The target was the anti-sigma F factor antagonist from Bacillota.

Target sequence: MLLETEKVDNSLIVKIKGELDLLTAETFRNLVERAITAEKAQHLILDLEHVDFIDSSGLGVILGRYRRIREQGGNMAIVGVKPHVKRVLELAGILGIVKVYHQTEQALQEVN

Starting nanobody, numbered sequentially along the chain: EVQLVESGGGLVQAGGSLRLSCVASGINIDDNLMAWYRQPPGNERDWVATIFDDFTIYADSVKGRFTVSRDNAKNTLYLQMNSLEPEDTATYYCWDLNSAIWGQGTLVTVSS

In silico complex, binder last:
């Protein structure tokens, strides 16, 4: 699993490559938390375009990041997701609380 | 074999309360991501709430009125429904992520 981060205004953009599963979930949580703190980001945008697989551990850490961001008064959005991953997010109810956008610029506008 | 059996549905007047149960067999619900869904008559199945570990999320239409909980000793998921409205009329289903199994549903009818 590879993470790339970029801060734009008050939002942290996190691009994930690989799988978000039992083996990678804790590393994802730690890296994202460190980036939020170091950059003093208020909002979080997850780019899942290159995520091929997600399990219950991966869903759990996404929900944990949502709770973390909401507790500080921020918003969370998703940019890019493959159809099969989107279906898993939808079934888990995540798409009922987090919106998906096609473009990072749109997500940046909507979380502010 | 994995089974989920919903119960507790019935006819209730607007403003009333019901508690639904979902008894699981063939799986342990302790740490599973589980959800409640509902299907209004003639409509698609809608997400209601999700529980994962000690974290819960709710659809906006039920937030503040519905509460998800579970009893690990009884292997049972609950949905406490308060301040019921006619729009809450639906067949309610529980769902388990790991098994991808749905229950058979329990009908809730809210009269005005």

Every structure and binding outcome described here was computed, and none was measured.

## Design 1: L33I

The binder's L33, in CDR1, lay against target L59 and A92. Changing it to isoleucine brought a gain in predicted affinity, and this design became the running best. I33 kept L59 but left A92, which binder L97 took up in place of target S56, while binder F55 reached target Y66. Moving the branch closer to the backbone may have helped the neighboring side chains settle.

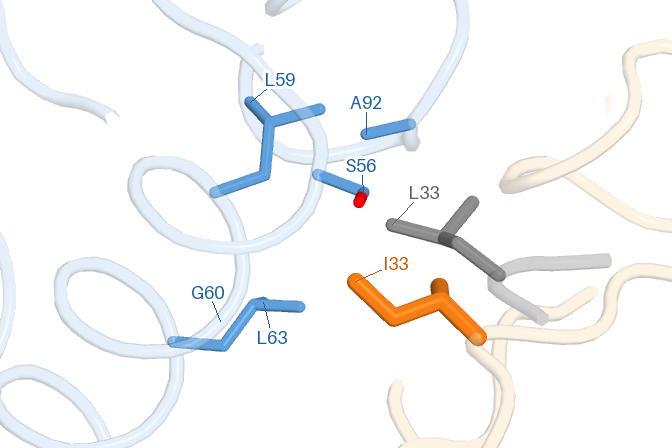
L33I near target L59 and A92, with the old side chain gray, the new one orange and target residues blue. Throughout, dashed lines are the polar contacts of just the one model drawn; the text follows the consensus of the predictions, so the two can differ.

## Design 2: D30E and F55L

In the binder, D30 of CDR1 had no stable partner, whereas F55 of CDR2 rested on target Y66 and R67. Following D30E and F55L, the nanobody was predicted to bind less tightly. E30 remained free, and L55 touched L63 and R67 but not Y66. Loss of aromatic packing was a plausible cause, although the two changes were not separated.

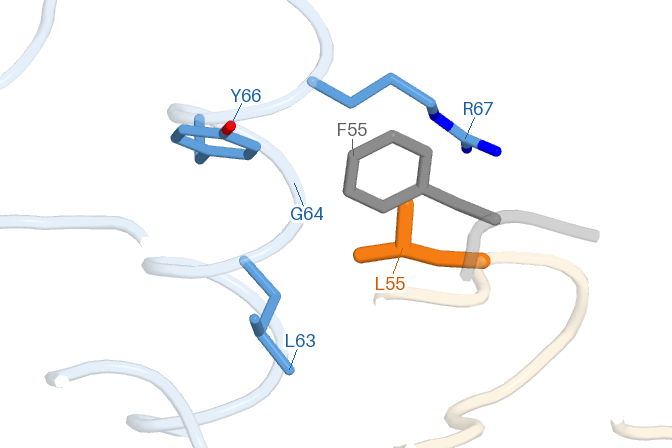
F55L beside target L63, Y66 and R67.

## Design 3: I57F

The binder's I57, in CDR2, sat against target G93 and I97. With I57F applied, modelled binding was greatly reduced. The ring touched target L63, Y66 and I97 but left G93, and binder F55 lost Y66, among other shifts. The larger side chain probably fitted the space poorly and competed with its neighbor.

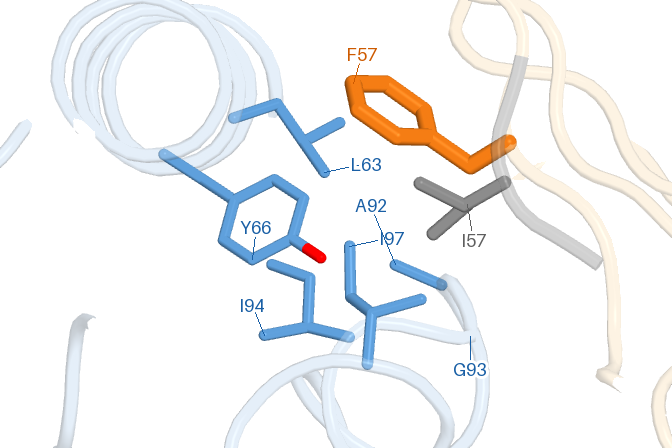
I57F among target L63, Y66, G93 and I97.

## Design 4: I57L and Y58F

These CDR2 changes replaced I57, which met target G93 and I97, and Y58, which grazed the same I97. According to the structural model, the pair sharply decreased binding. L57 retained only target I97, and F58 had no lasting contact. Leucine's different branching may have cost the fit against G93, though the missing tyrosine hydroxyl could also have mattered.

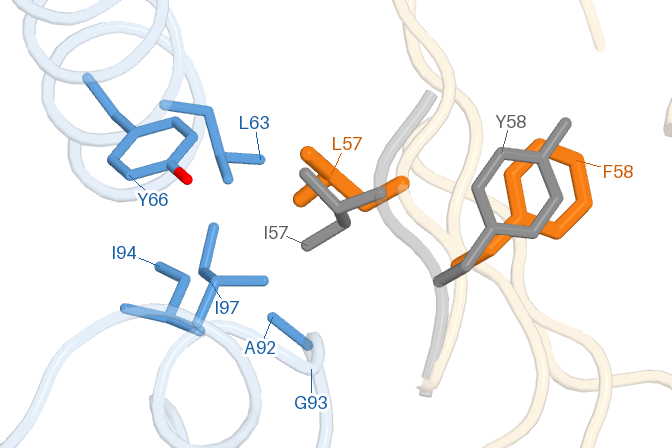
I57L and Y58F near target G93 and I97.

## Design 5: L97P

In the running best, L97 of CDR3 contacted target A92. The L97P variant was expected to bind less strongly. Proline only brushed target L59, although binder N98 gained a contact with target S56. Its short ring probably covered less of the nonpolar surface and may have constrained the loop.

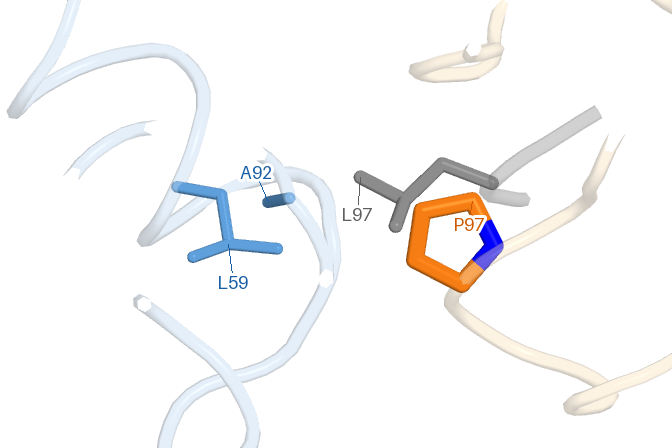
L97P beside target L59 and A92.

## Design 6: I57F and L97Y

Aromatic rings replaced binder I57, which lay on target G93 and I97, and binder L97, which lay on target A92. The result was a large loss of predicted affinity. The nanobody could not be placed reliably, so no new contacts could be read. I57F had been very damaging alone and may have sufficed here, leaving the effect of tyrosine unknown.

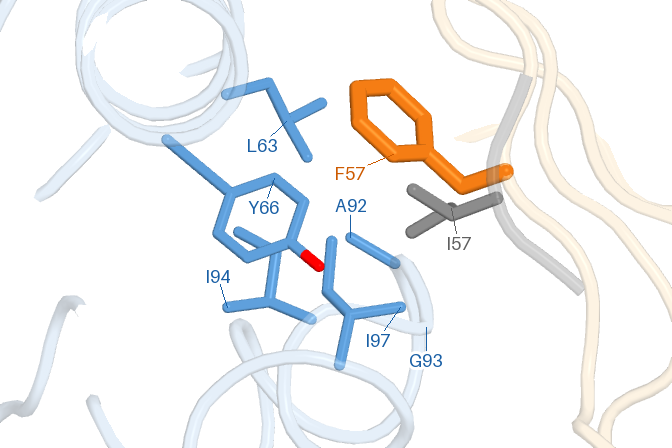
I57F with target L63, Y66, G93 and I97.

## Design 7: I57L and Y58L

Leucine replaced both binder I57, the partner of target G93 and I97, and binder Y58, which just reached that I97. Following these changes, the nanobody was predicted to bind far less tightly. L57 met target Y66 and I97, L58 had no steady partner, and binder L97 added target L91. The G93 contact had again disappeared, suggesting a need for isoleucine's shape, but I57L was never tried alone.

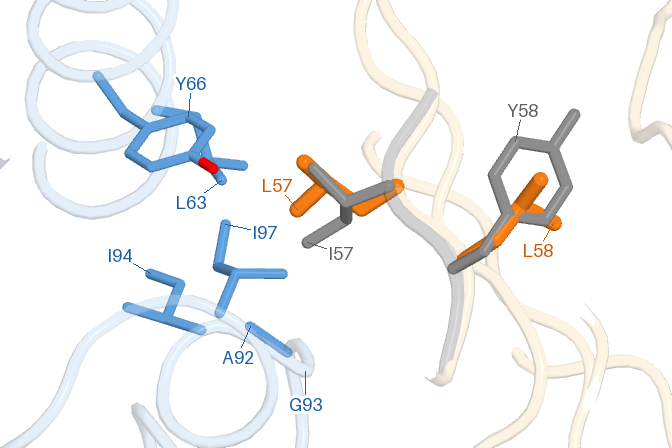
I57L and Y58L near target Y66, G93 and I97.

## Design 8: T50L

The binder's T50, in CDR2, formed a hydrogen bond to the backbone of target A92. With T50L applied, computed binding fell steeply, and no dependable arrangement of the complex emerged. Leucine is bulkier and has no hydroxyl, so it probably left a polar backbone group covered but without a partner.

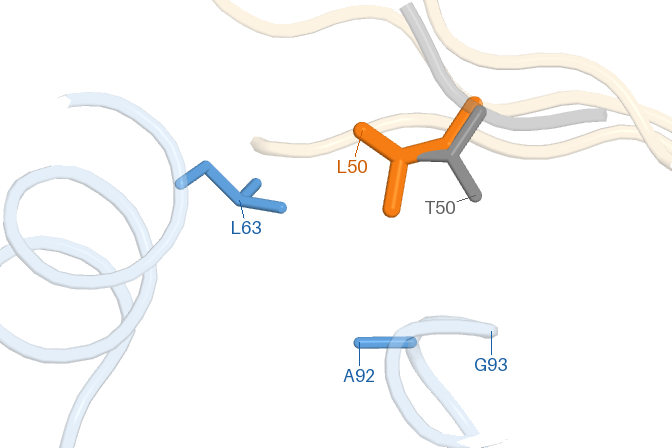
T50L beside target L63, A92 and G93.

## Design 9: F52H

The ring of F52, in CDR2, lay over target G60 and L63. According to the structural model, F52H increased binding, and it joined L33I in the running best. Histidine kept both contacts, and binder L97 regained target S56. A smaller, more polar ring may have suited the shallow surface that glycine leaves on a helix, though the contacts explained little of the gain.

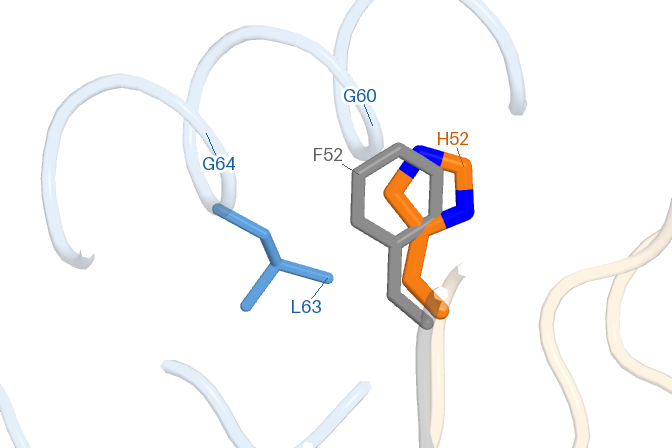
F52H against target G60, L63 and G64.

## Design 10: T50W and D54G

In CDR2, T50 was hydrogen bonded to the backbone of target A92, and D54 formed a salt bridge with target R67. The variant carrying T50W and D54G was expected to bind much less strongly. Its position on the target was uncertain. Neither replacement could reproduce the original polar interaction, and tryptophan probably added crowding, but their shares of the loss could not be assigned.

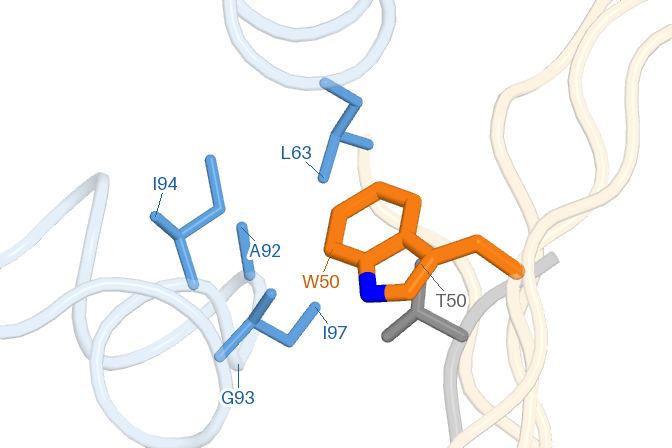
T50W among target L63, A92, G93 and I97.

## Design 11: T50A

Binder T50, the hydrogen bonding partner of target A92, was shortened to alanine. Predicted affinity dropped heavily, and the model gave no trustworthy complex. Since alanine could hardly crowd the site, excess bulk could not explain every loss at this position. The likelier common cause was removal of the threonine hydroxyl.

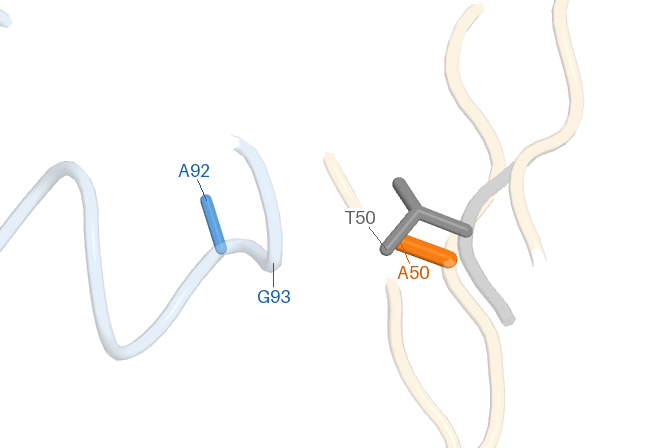
T50A beside target A92 and G93.

## Design 12: H52N and L97W

The binder's H52 covered target G60 and L63, while its L97 touched target S56, L59 and A92. Following H52N and L97W, the nanobody was predicted to bind far less tightly. No reliable binding geometry remained. Asparagine may have lacked a useful flat ring, tryptophan may have been too large, or both.

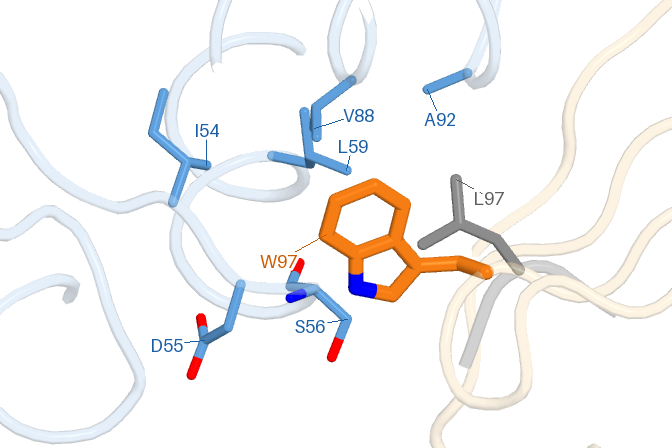
L97W near target S56, L59, V88 and A92.

## Design 13: L97F

Phenylalanine replaced binder L97 at its contact with target S56, L59 and A92. With L97F applied, modelled binding was roughly maintained, and the running best kept leucine. F97 held S56 and L59 and exchanged A92 for target V88, while binder I57 added target L63. One set of nonpolar contacts apparently served about as well as the other.

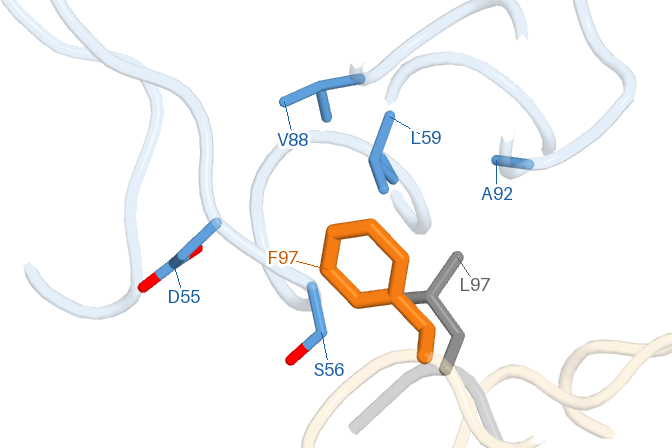
L97F among target S56, L59, V88 and A92.

## Design 14: N32H and T56P

Neither N32 in CDR1 nor T56 in CDR2 touched the target consistently. According to the structural model, N32H and T56P together increased binding, and both entered the running best. The new residues made no steady contacts either, so contacts did not explain the result. Proline might have stiffened CDR2 in a useful shape, but neither change could be credited alone.

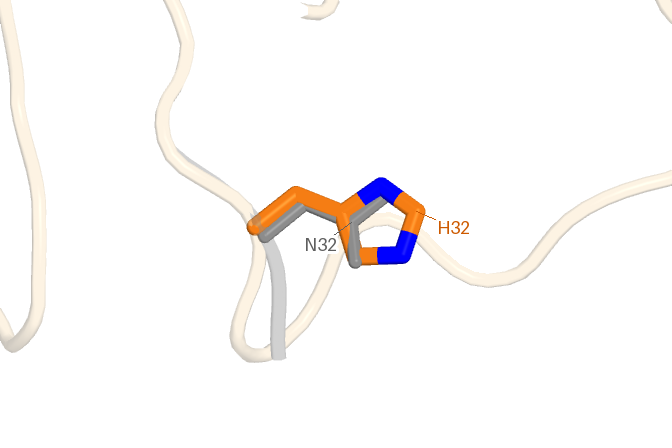
N32H, with no target residue close enough to be drawn.

## Design 15: L97I

Binder L97, still against target S56, L59 and A92, was changed to its isomer isoleucine. The variant was expected to bind about as strongly and was not carried forward. The new side chain touched only A92, and binder T50 lost its packing on that residue. That these losses cost so little suggested some tolerance of shape at this CDR3 position.

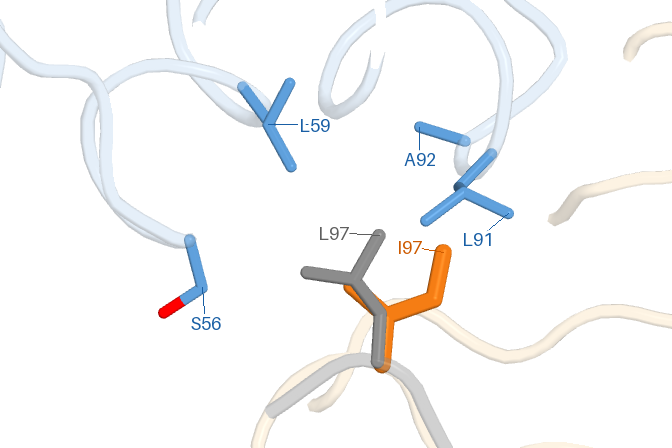
Binder L97I near target S56, L59, L91 and A92.

## Design 16: I33V

In CDR1, I33 now rested on target S56 and L59. Trimming it to valine gave a loss of predicted affinity. V33 only skimmed target S56, L59, G60 and L63, while binder W47 lost target G96 and binder L97 lost S56. Valine branches as isoleucine does but has one carbon fewer, so the site seemed to require reach as well as shape.

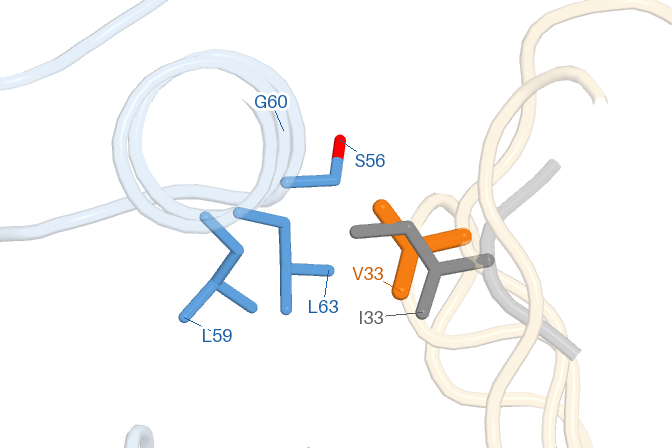
I33V beside target S56, L59, G60 and L63.

## Design 17: I57H

Histidine replaced binder I57 against target G93 and I97. Following I57H, the nanobody was predicted to bind much less tightly. H57 touched target L63, Y66 and I97 but left G93, and binder F55 and T50 lost their packing on target Y66 and A92, respectively. New contacts elsewhere, including a hydrogen bond from binder Y37 to the backbone of target E90, did not compensate. As with phenylalanine, a ring probably could not reproduce isoleucine's fit.

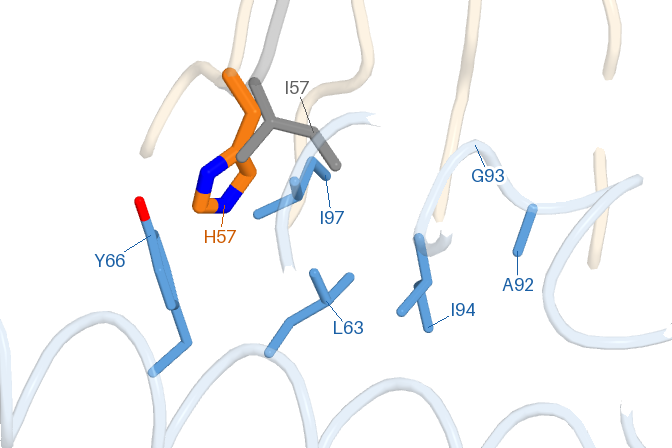
I57H among target L63, Y66, G93 and I97.

## The resulting binder

The best overall was design 14, which carried N32H, L33I, F52H and T56P. It was predicted to bind far better than the starting nanobody, and its interface was modelled with confidence.

Final sequence: EVQLVESGGGLVQAGGSLRLSCVASGINIDDHIMAWYRQPPGNERDWVATIHDDFPIYADSVKGRFTVSRDNAKNTLYLQMNSLEPEDTATYYCWDLNSAIWGQGTLVTVSS

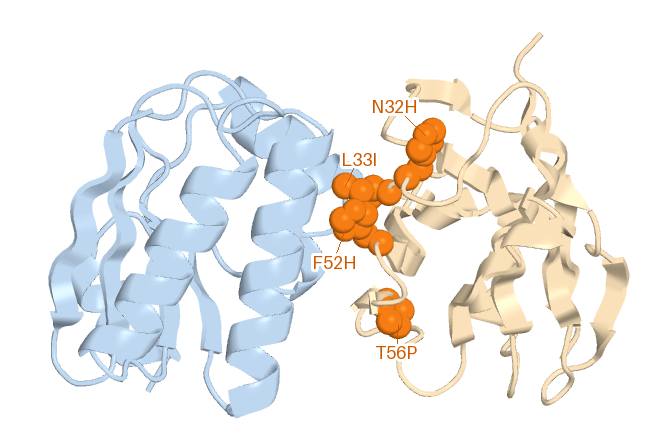
The final complex, with the target pale blue, the binder pale orange and side chains that differ from the start as orange spheres.

The predictions favored closely fitted nonpolar side chains on this largely helical surface, supported by a few polar anchors. The most demanding binder positions tested were T50, whose small hydroxyl-bearing side chain suited the backbone of target A92, and I57, whose branched shape suited target G93 and I97. Isoleucine was preferred at binder position 33, against target S56 and L59, and histidine at 52, over target G60. Binder position 97 accepted leucine, isoleucine or phenylalanine. H32 and P56 were favored as a pair despite lacking steady contact.

The best design also kept aromatic F55 on target Y66 and R67, with binder D54 forming a salt bridge and D53 a backbone hydrogen bond to that arginine. In the framework, Y37 bonded to the backbone of target L91, and W47 covered target G93 and G96. None of these residues was tested alone.

The predictions argued against replacing the binder's T50, putting a ring at 57, shortening 33 or placing proline at 97, and, less certainly, against leucine at 55 or 57. They favored keeping the fit around target A92 and G93 over reaching additional residues with a larger side chain.